Engineer: How does a binder cover a hydrophobic patch on a protein's strands while also suiting the acidic loops around it? That is the problem at this site on ThiS, a sulfur carrier protein from Vibrio.

The target: MQIKINDQTYSFEDGLTLSAVIDRQTLPQSGSVYALNEQIIPKVNWEKTPLKDGDEIALFQVIAGG

The starting nanobody: QVQLQESGGGLVQPGGSLRLSCAASGFTIRKYLMRWYRQAPGEEREFVAFIIIALGIINYADSVKGRFTISRDNGKNTLYLQMNSLKPEDTAVYFCVATRGYLPSSWGQGTQVTVSS

A model of the two together, with the target as the first chain:
């Protein structure tokens, strides 16, 4: 599947969650807001949020460590 | 390329108001984390406010909450900071800052705000 993270497109195997993509791409977790297709996904739901081909992830790093 | 130009600074008396503008080019402010920072002489840069337009999120530093209002005009690709009830401690150079994801932030040149009798 192809996933857009901000303005860059990445290829992943099917069946990954948002949490798995964050871990694989070593994306920031602390102080960050994640949206999937412009809908905020709270951290407690990252591992329960499956991704599909064409999904767009937006990351906003609003707090730099506190 | 990302470019930011602040304007609207000046000299104002305590209790007065100013409206700062930040004209952005090379990107759409809707998709960025847009922020205002300020720096007084001899001080480190201090967070003032942020907006994530696409998500409807706004936040302020405690020191300005209730006095400052961050806003935008998407049609003009411009960020604003309305500053009311200004105090001498608000004296600083004010910077517009834009960040995409976790990439390095882009900073404007700053606009001077001086609150003095």
């Amino acid at each position: 599947m192809q996933i857009k993270i901000n303005d860059q497109t990445y290829s992943f195997e099917d069946g990954l969650t948002l949490s798995a993509v964050i871990d694989r791409q070593t994306l920031p977790q602390s102080g960050s807001v994640y949206a999937l297709n412009e809908q905020i996904i709270p951290k407690v739901n990252w591992e329960k949020t499956p991704l599909k081909d064409g999904d767009e992830i937006a990351l906003f790093q609003v707090i730099a460590g506190g | 390329q990302v470019q930011l130009q602040e304007s609207g600074g000046g000299l104002v008396q305590p209790g007065g108001s100013l409206r700062l503008s930040c004209a952005a080019s090379g990107f759409t402010i809707r998709k960025y984390l847009m922020r205002w920072y300020r720096q007084a002489p001899g001080e480190e840069r201090e967070f003032v406010a942020f907006i994530i337009i696409a998500l409807g999120i706004i936040n302020y530093a405690d020191s300005v909450k209730g006095r400052f209002t961050i806003s935008r005009d998407n049609g003009k690709n411009t960020l604003y900071l309305q500053m009311n009830s200004l105090k001498p401690e608000d004296t600083a150079v004010y910077f517009c800052v834009a960040t995409r994801g976790y990439l390095p932030s882009s900073w404007g040149q700053g606009t001077q705000v001086t609150v003095s009798s």

Analyst: Nothing here is measured in a lab: the structures and the verdict on each edit come from a prediction model. Numbering is sequential along each chain, without an antibody scheme.

Initially, the binder's L33, F50, I52, L55 and I57 cover target A35, I40, F60 and V62, while its Y102 lies against L27, P28 and L59. Binder R30 and R100 form salt bridges with target E38 and D7, respectively. Each design is compared with the parent sequence, meaning the best one so far.

Engineer: What does K31G/I57R/L103Q/S105A do to the binder?

Analyst: It is predicted to be very damaging, leaving no reliable binding pose. In CDR2, I57 rests on target I40, whereas the other three positions make little or no contact. A charge beside that hydrophobic residue may be costly, but the four edits cannot be separated.

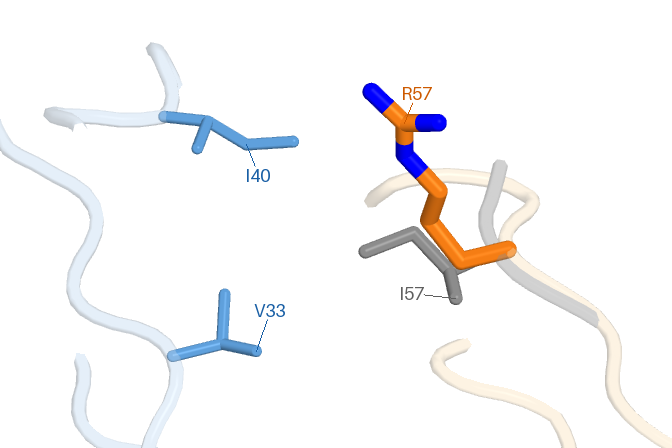
I57R is overlaid on the parent's pose near target V33 and I40, with the old side chain gray, the new one orange and target residues blue. Throughout, dashed lines are the polar contacts of just the one model drawn; the text follows the consensus of the predictions, so the two can differ.

Engineer: What about K31R alone, in CDR1?

Analyst: It is predicted to be tolerated, with no real gain, so K31 stays. The lysine only grazes target F60. Arginine forms salt bridges with target D7 and E56 but also approaches the positive K4, so attraction and repulsion may cancel.

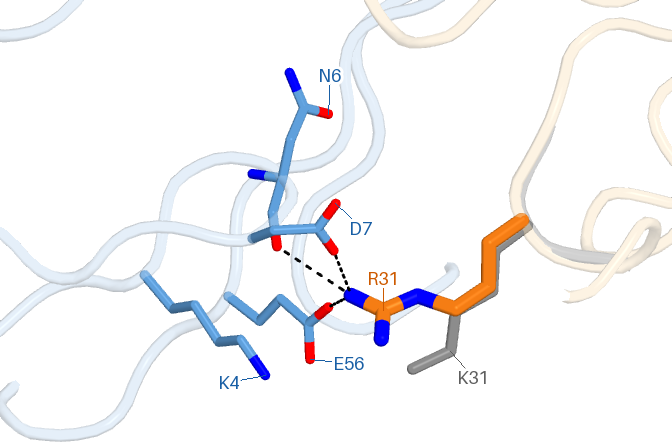
K31R is shown with target K4, N6, D7 and E56.

Engineer: How does R30K/L33N/G101L/Y102Q fare?

Analyst: The calculation strongly disfavors it and cannot place the binder with confidence. Polar amides replace the side chains covering target V62 and the L27, P28 and L59 patch. The salt bridge partner of target E38 also changes, and a glycine near the target gains bulk. Any of these could contribute.

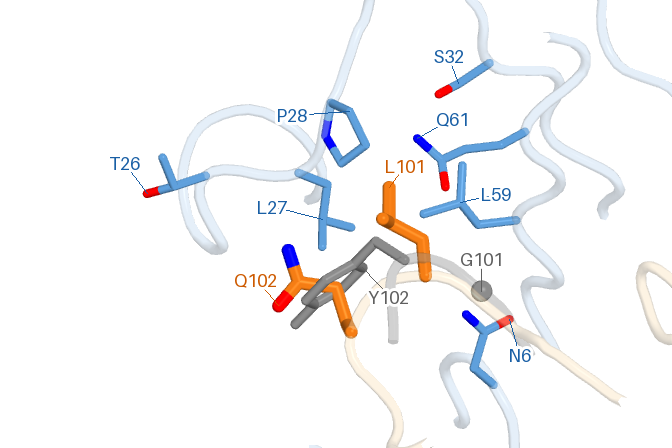
G101L and Y102Q appear among target N6, L27, P28, L59 and Q61.

Engineer: And L55R, in CDR2?

Analyst: The predicted effect is strongly negative. Leucine nestles among target A35, E38, I40 and F60, and with arginine no dependable pose emerges. Although E38 offers an opposite charge, this mostly nonpolar spot probably suits a long, charged side chain poorly.

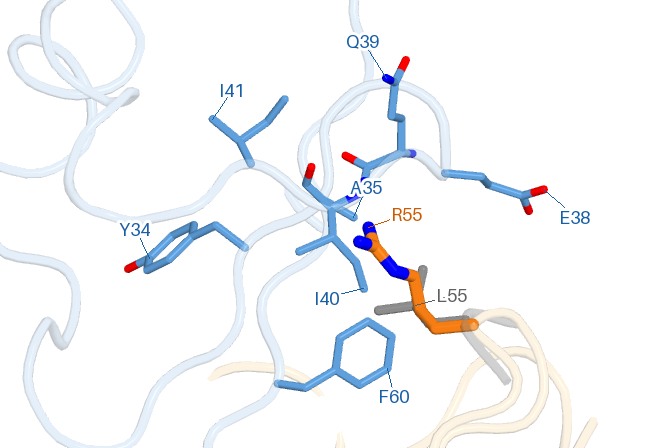
L55R is overlaid on the parent's pose near target A35, E38, I40 and F60.

Engineer: What happens with K31G/I52L/I57Y/L103E?

Analyst: The modelled interface deteriorates sharply, and the binder's placement becomes uncertain. I52 and I57 sit against target F60 and I40, respectively, so reshaping both could spoil the fit. The added glycine and glutamate may also matter.

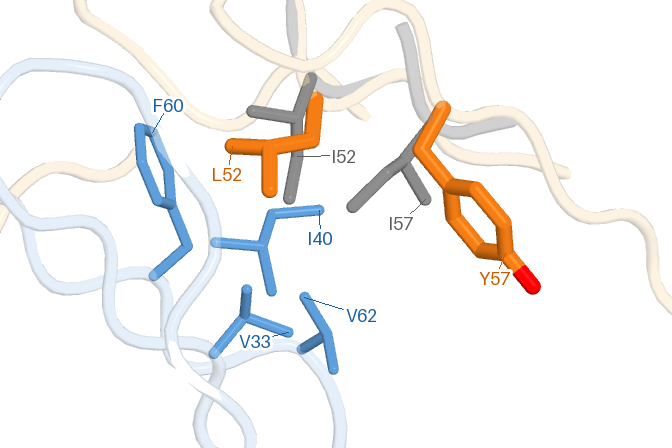
I57Y and I52L are overlaid on the parent's pose beside target V33, I40, F60 and V62.

Engineer: What does Y102F do in CDR3?

Analyst: Its predicted effect is neutral, and the parent sequence stays. Both rings lie against target L27, P28 and L59, which suggests that the tyrosine hydroxyl adds little.

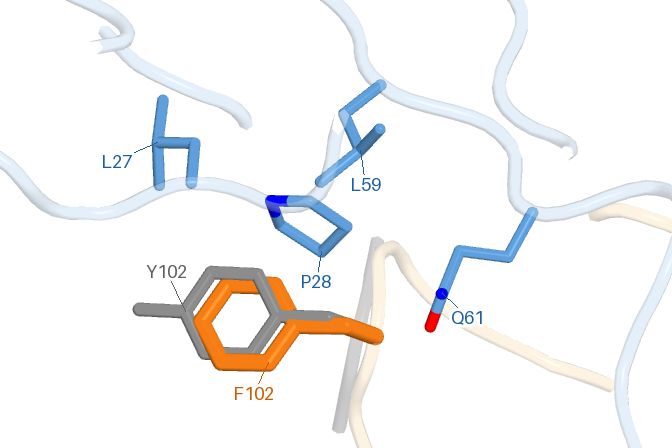
Y102F is shown with target L27, P28, L59 and Q61.

Engineer: How about L55W?

Analyst: It is heavily disfavored by the calculation, which finds no convincing pose. Tryptophan is hydrophobic, but its rigid double ring may be too large for leucine's place among target A35, E38, I40 and F60.

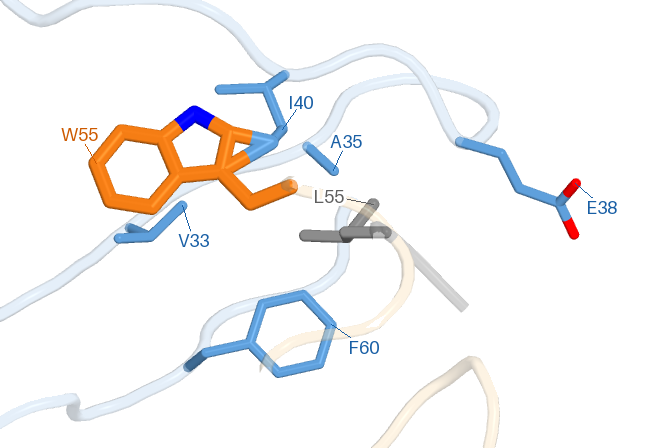
L55W appears beside target V33, A35, E38, I40 and F60.

Engineer: And I52M, in the same loop?

Analyst: That edit is predicted to be severely damaging. Isoleucine leans on target F60, while methionine yields no trustworthy pose. Both are nonpolar and similar in size, so the compact, branched shape seems to matter here.

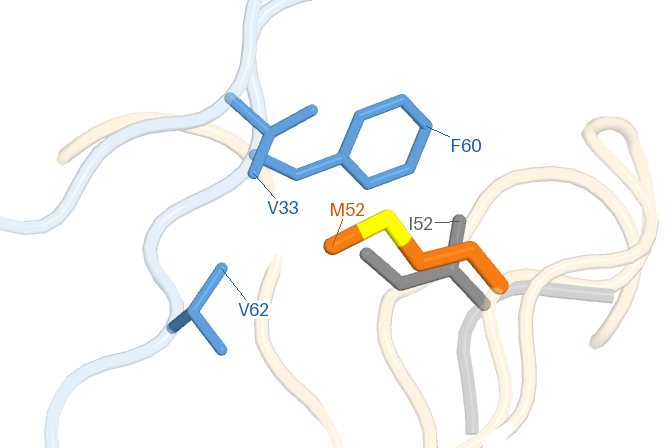
I52M is shown with target V33, F60 and V62.

Engineer: What about I57M?

Analyst: The modelled interface improves, and this design becomes the parent sequence. The side chain shifts its contact from target I40 to V33, perhaps because flexible methionine reaches surface that isoleucine cannot. Binder K31 also gains a salt bridge with target E56, so some of the benefit may be indirect.

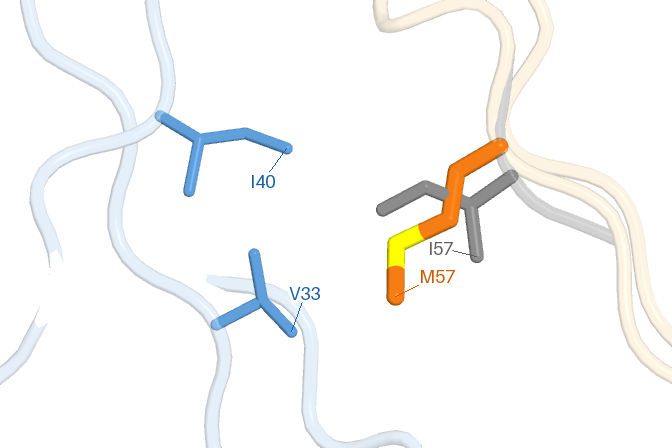
I57M appears beside target V33 and I40.

Engineer: With M57 in place, what does L33M/R35E/R100H/G101S do?

Analyst: Its predicted effect is very negative, with no credible pose. The edits alter the leucine on target V62, remove the arginine paired with target D7, reverse a charge near target Q61 and replace a CDR3 glycine. Losing positive charge beside an acidic loop is one possible cause among several.

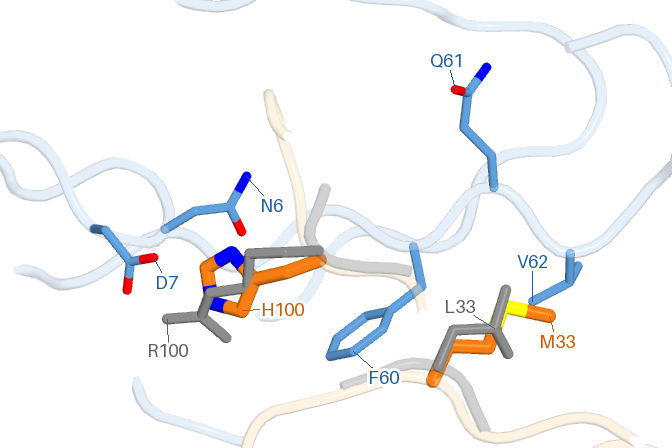
L33M and R100H are overlaid on the parent's pose near target N6, D7, F60, Q61 and V62.

Engineer: How does R100W fare on its own?

Analyst: The calculation disfavors it. Tryptophan lies against target N6 and D7 and hydrogen bonds to the N6 backbone, but arginine's salt bridge with D7 disappears, as does the one from binder K31 to target E56. In this parent sequence, the new contacts apparently fail to compensate.

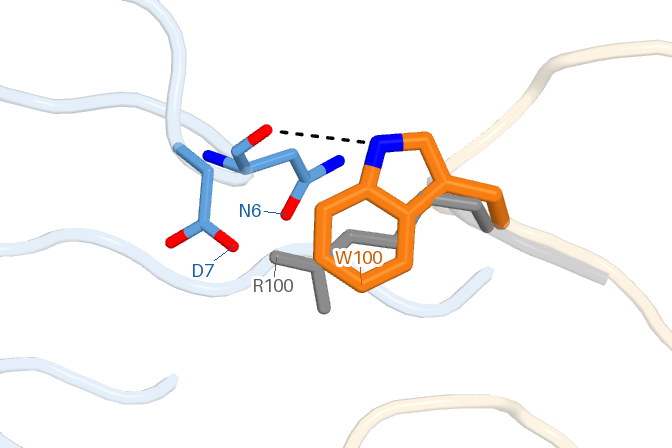
R100W is shown with target N6 and D7.

Engineer: And R30H, in CDR1?

Analyst: It is predicted to be damaging. Arginine makes a salt bridge with target E38, which histidine scarcely reaches. Being shorter and mostly uncharged at neutral pH, histidine is probably a poor partner for that carboxylate.

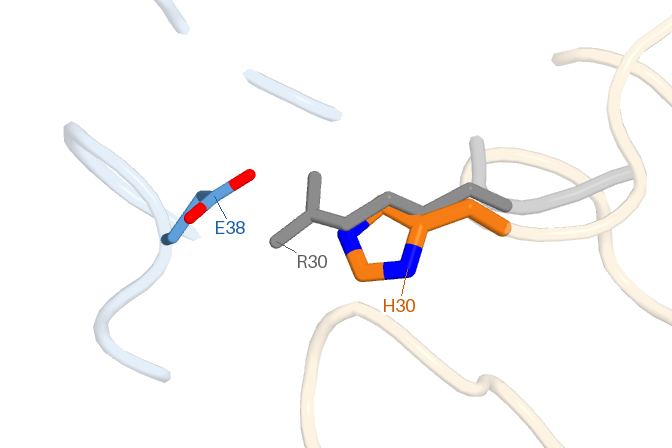
R30H appears beside target E38.

Engineer: What happens with Y102I?

Analyst: It is predicted to be advantageous, and joins M57 in the parent sequence. Tyrosine at this stage touches target L27, P28, L59 and Q61, whereas isoleucine rests on P28 alone. A compact side chain may sit more comfortably there, but the contacts do not explain the gain.

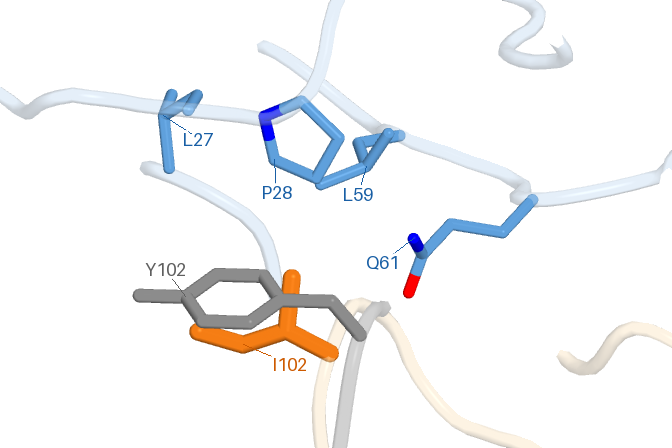
Y102I is shown with target L27, P28, L59 and Q61.

Engineer: How about A54I/L55I/R100L/I102L?

Analyst: The modelled interface deteriorates. Binder I54 gains packing against target E38 and F60, and L102 extends beyond target P28 to L59 and Q61. However, I55 keeps only target I40 from leucine's contacts, and L100 loses the salt bridge with target D7, to which binder K31 switches from E56. The losses may outweigh the gains, though no single edit can be blamed.

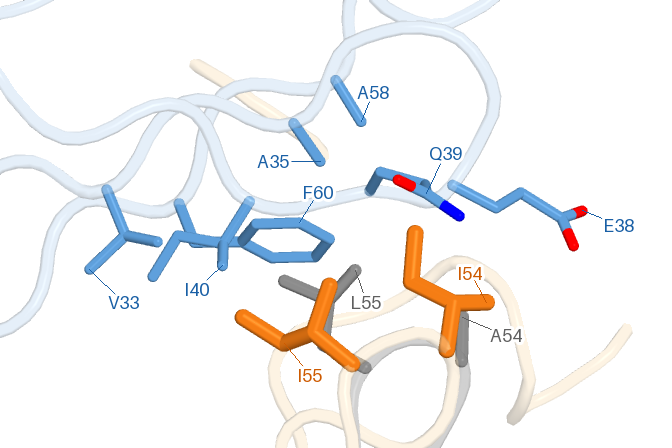
L55I and A54I appear among target V33, A35, E38, I40 and F60.

Engineer: What does L55V do alone?

Analyst: The predicted effect is negative. Valine still meets target E38 and I40 but loses A35 and F60, presumably because it is shorter. The salt bridge between binder K31 and target E56 also goes.

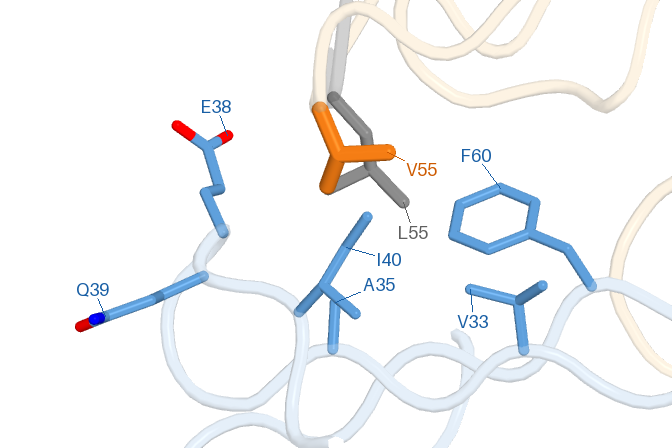
L55V is shown with target A35, E38, I40 and F60.

Engineer: And I102W?

Analyst: It is strongly disfavored by the calculation. Tryptophan adds target I5, L27 and L59 to isoleucine's contact with P28, so touching more residues is no guarantee of improvement. Its bulk might disturb how CDR3 sits, although the contacts themselves show no cause.

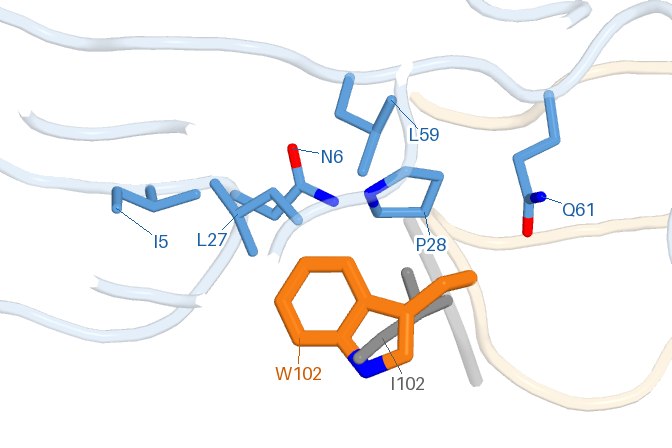
I102W appears among target I5, N6, L27, P28, L59 and Q61.

Engineer: What about R100K?

Analyst: This edit is predicted to be damaging. Lysine preserves the salt bridge with target D7 and lies against that residue, but gives up arginine's packing on N6. Charge alone seems insufficient, and arginine's broad, flat end may fit this loop better.

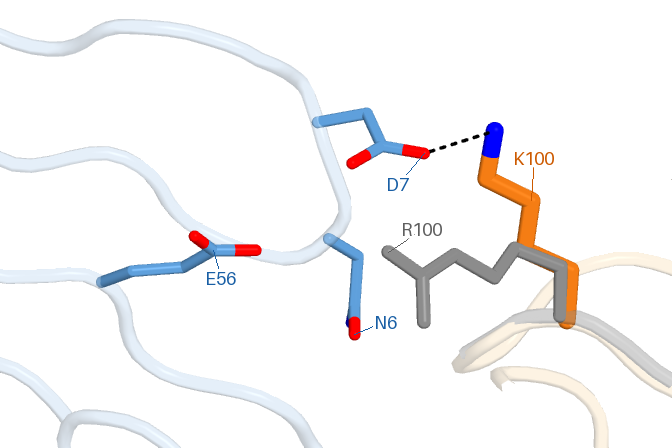
R100K is shown with target N6, D7 and E56.

Engineer: How does F50L/L55V/R100W/L103E fare?

Analyst: It is favored by the calculation, and all four edits are carried forward. Binder L50 keeps phenylalanine's contact with target V62, and V55 holds target E38 and I40 while losing A35 and F60. W100 trades the salt bridge for packing across target N6 and D7, and position 103 still has no stable contact. Elsewhere, binder K31 moves its salt bridge from target E56 to D7, and binder M57 picks up target I40.

L55V and R100W are each disfavored alone, so context matters. K31 may take over arginine's pairing with D7, and M57 may offset the smaller valine, but no individual edit can be credited.

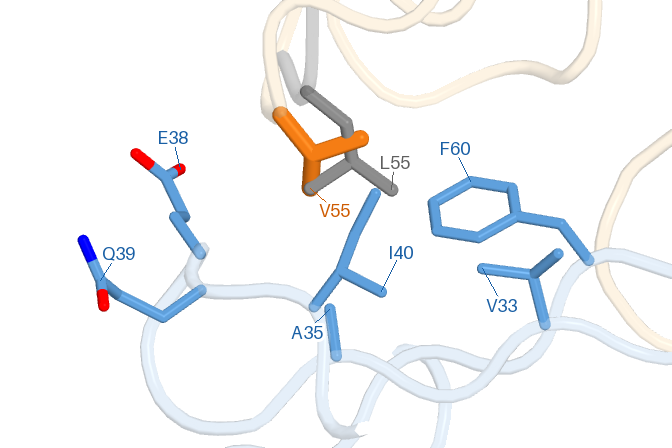
L55V appears beside target V33, A35, E38, Q39, I40 and F60.

Engineer: Which design is best overall?

Analyst: That one, carrying F50L/L55V/I57M/R100W/Y102I/L103E. The calculation favors it by a wide margin over the start and predicts its interface with confidence.

Its sequence: QVQLQESGGGLVQPGGSLRLSCAASGFTIRKYLMRWYRQAPGEEREFVALIIIAVGMINYADSVKGRFTISRDNGKNTLYLQMNSLKPEDTAVYFCVATWGIEPSSWGQGTQVTVSS

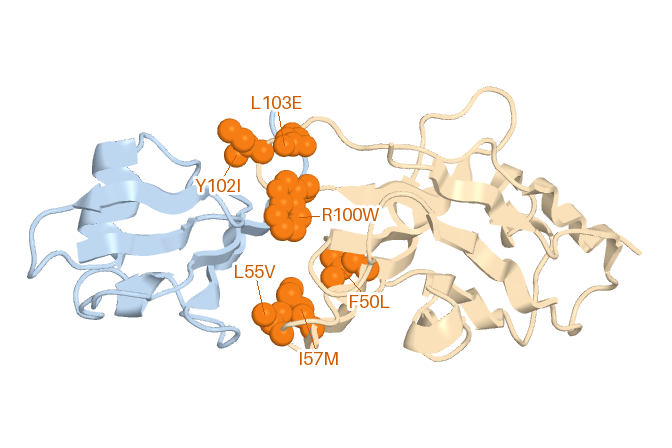
The whole final complex shows the target in pale blue, the binder in pale orange and the side chains that differ from the start as orange spheres.

Engineer: So what does this target want from a binder?

Analyst: The predictions favor a core of moderately sized nonpolar side chains: binder L33 and L50 on target V62, I52 on F60, and M57 across V33 and I40. Binder position 55 suits leucine, or valine in the final combination, and position 102 does best with isoleucine against target P28. At the rim, they favor positive partners for the acidic loops, with binder R30 at target E38 and either R100 or K31 at target D7. Tryptophan at binder position 100 is favored only in the combination where K31 supplies that salt bridge.

They argue against tryptophan at binder positions 55 and 102, arginine at 55, methionine at 52, histidine at 30 and lysine at 100. Shape appears to matter along with charge and hydrophobicity, so even a conservative edit needs judging alongside its neighbours.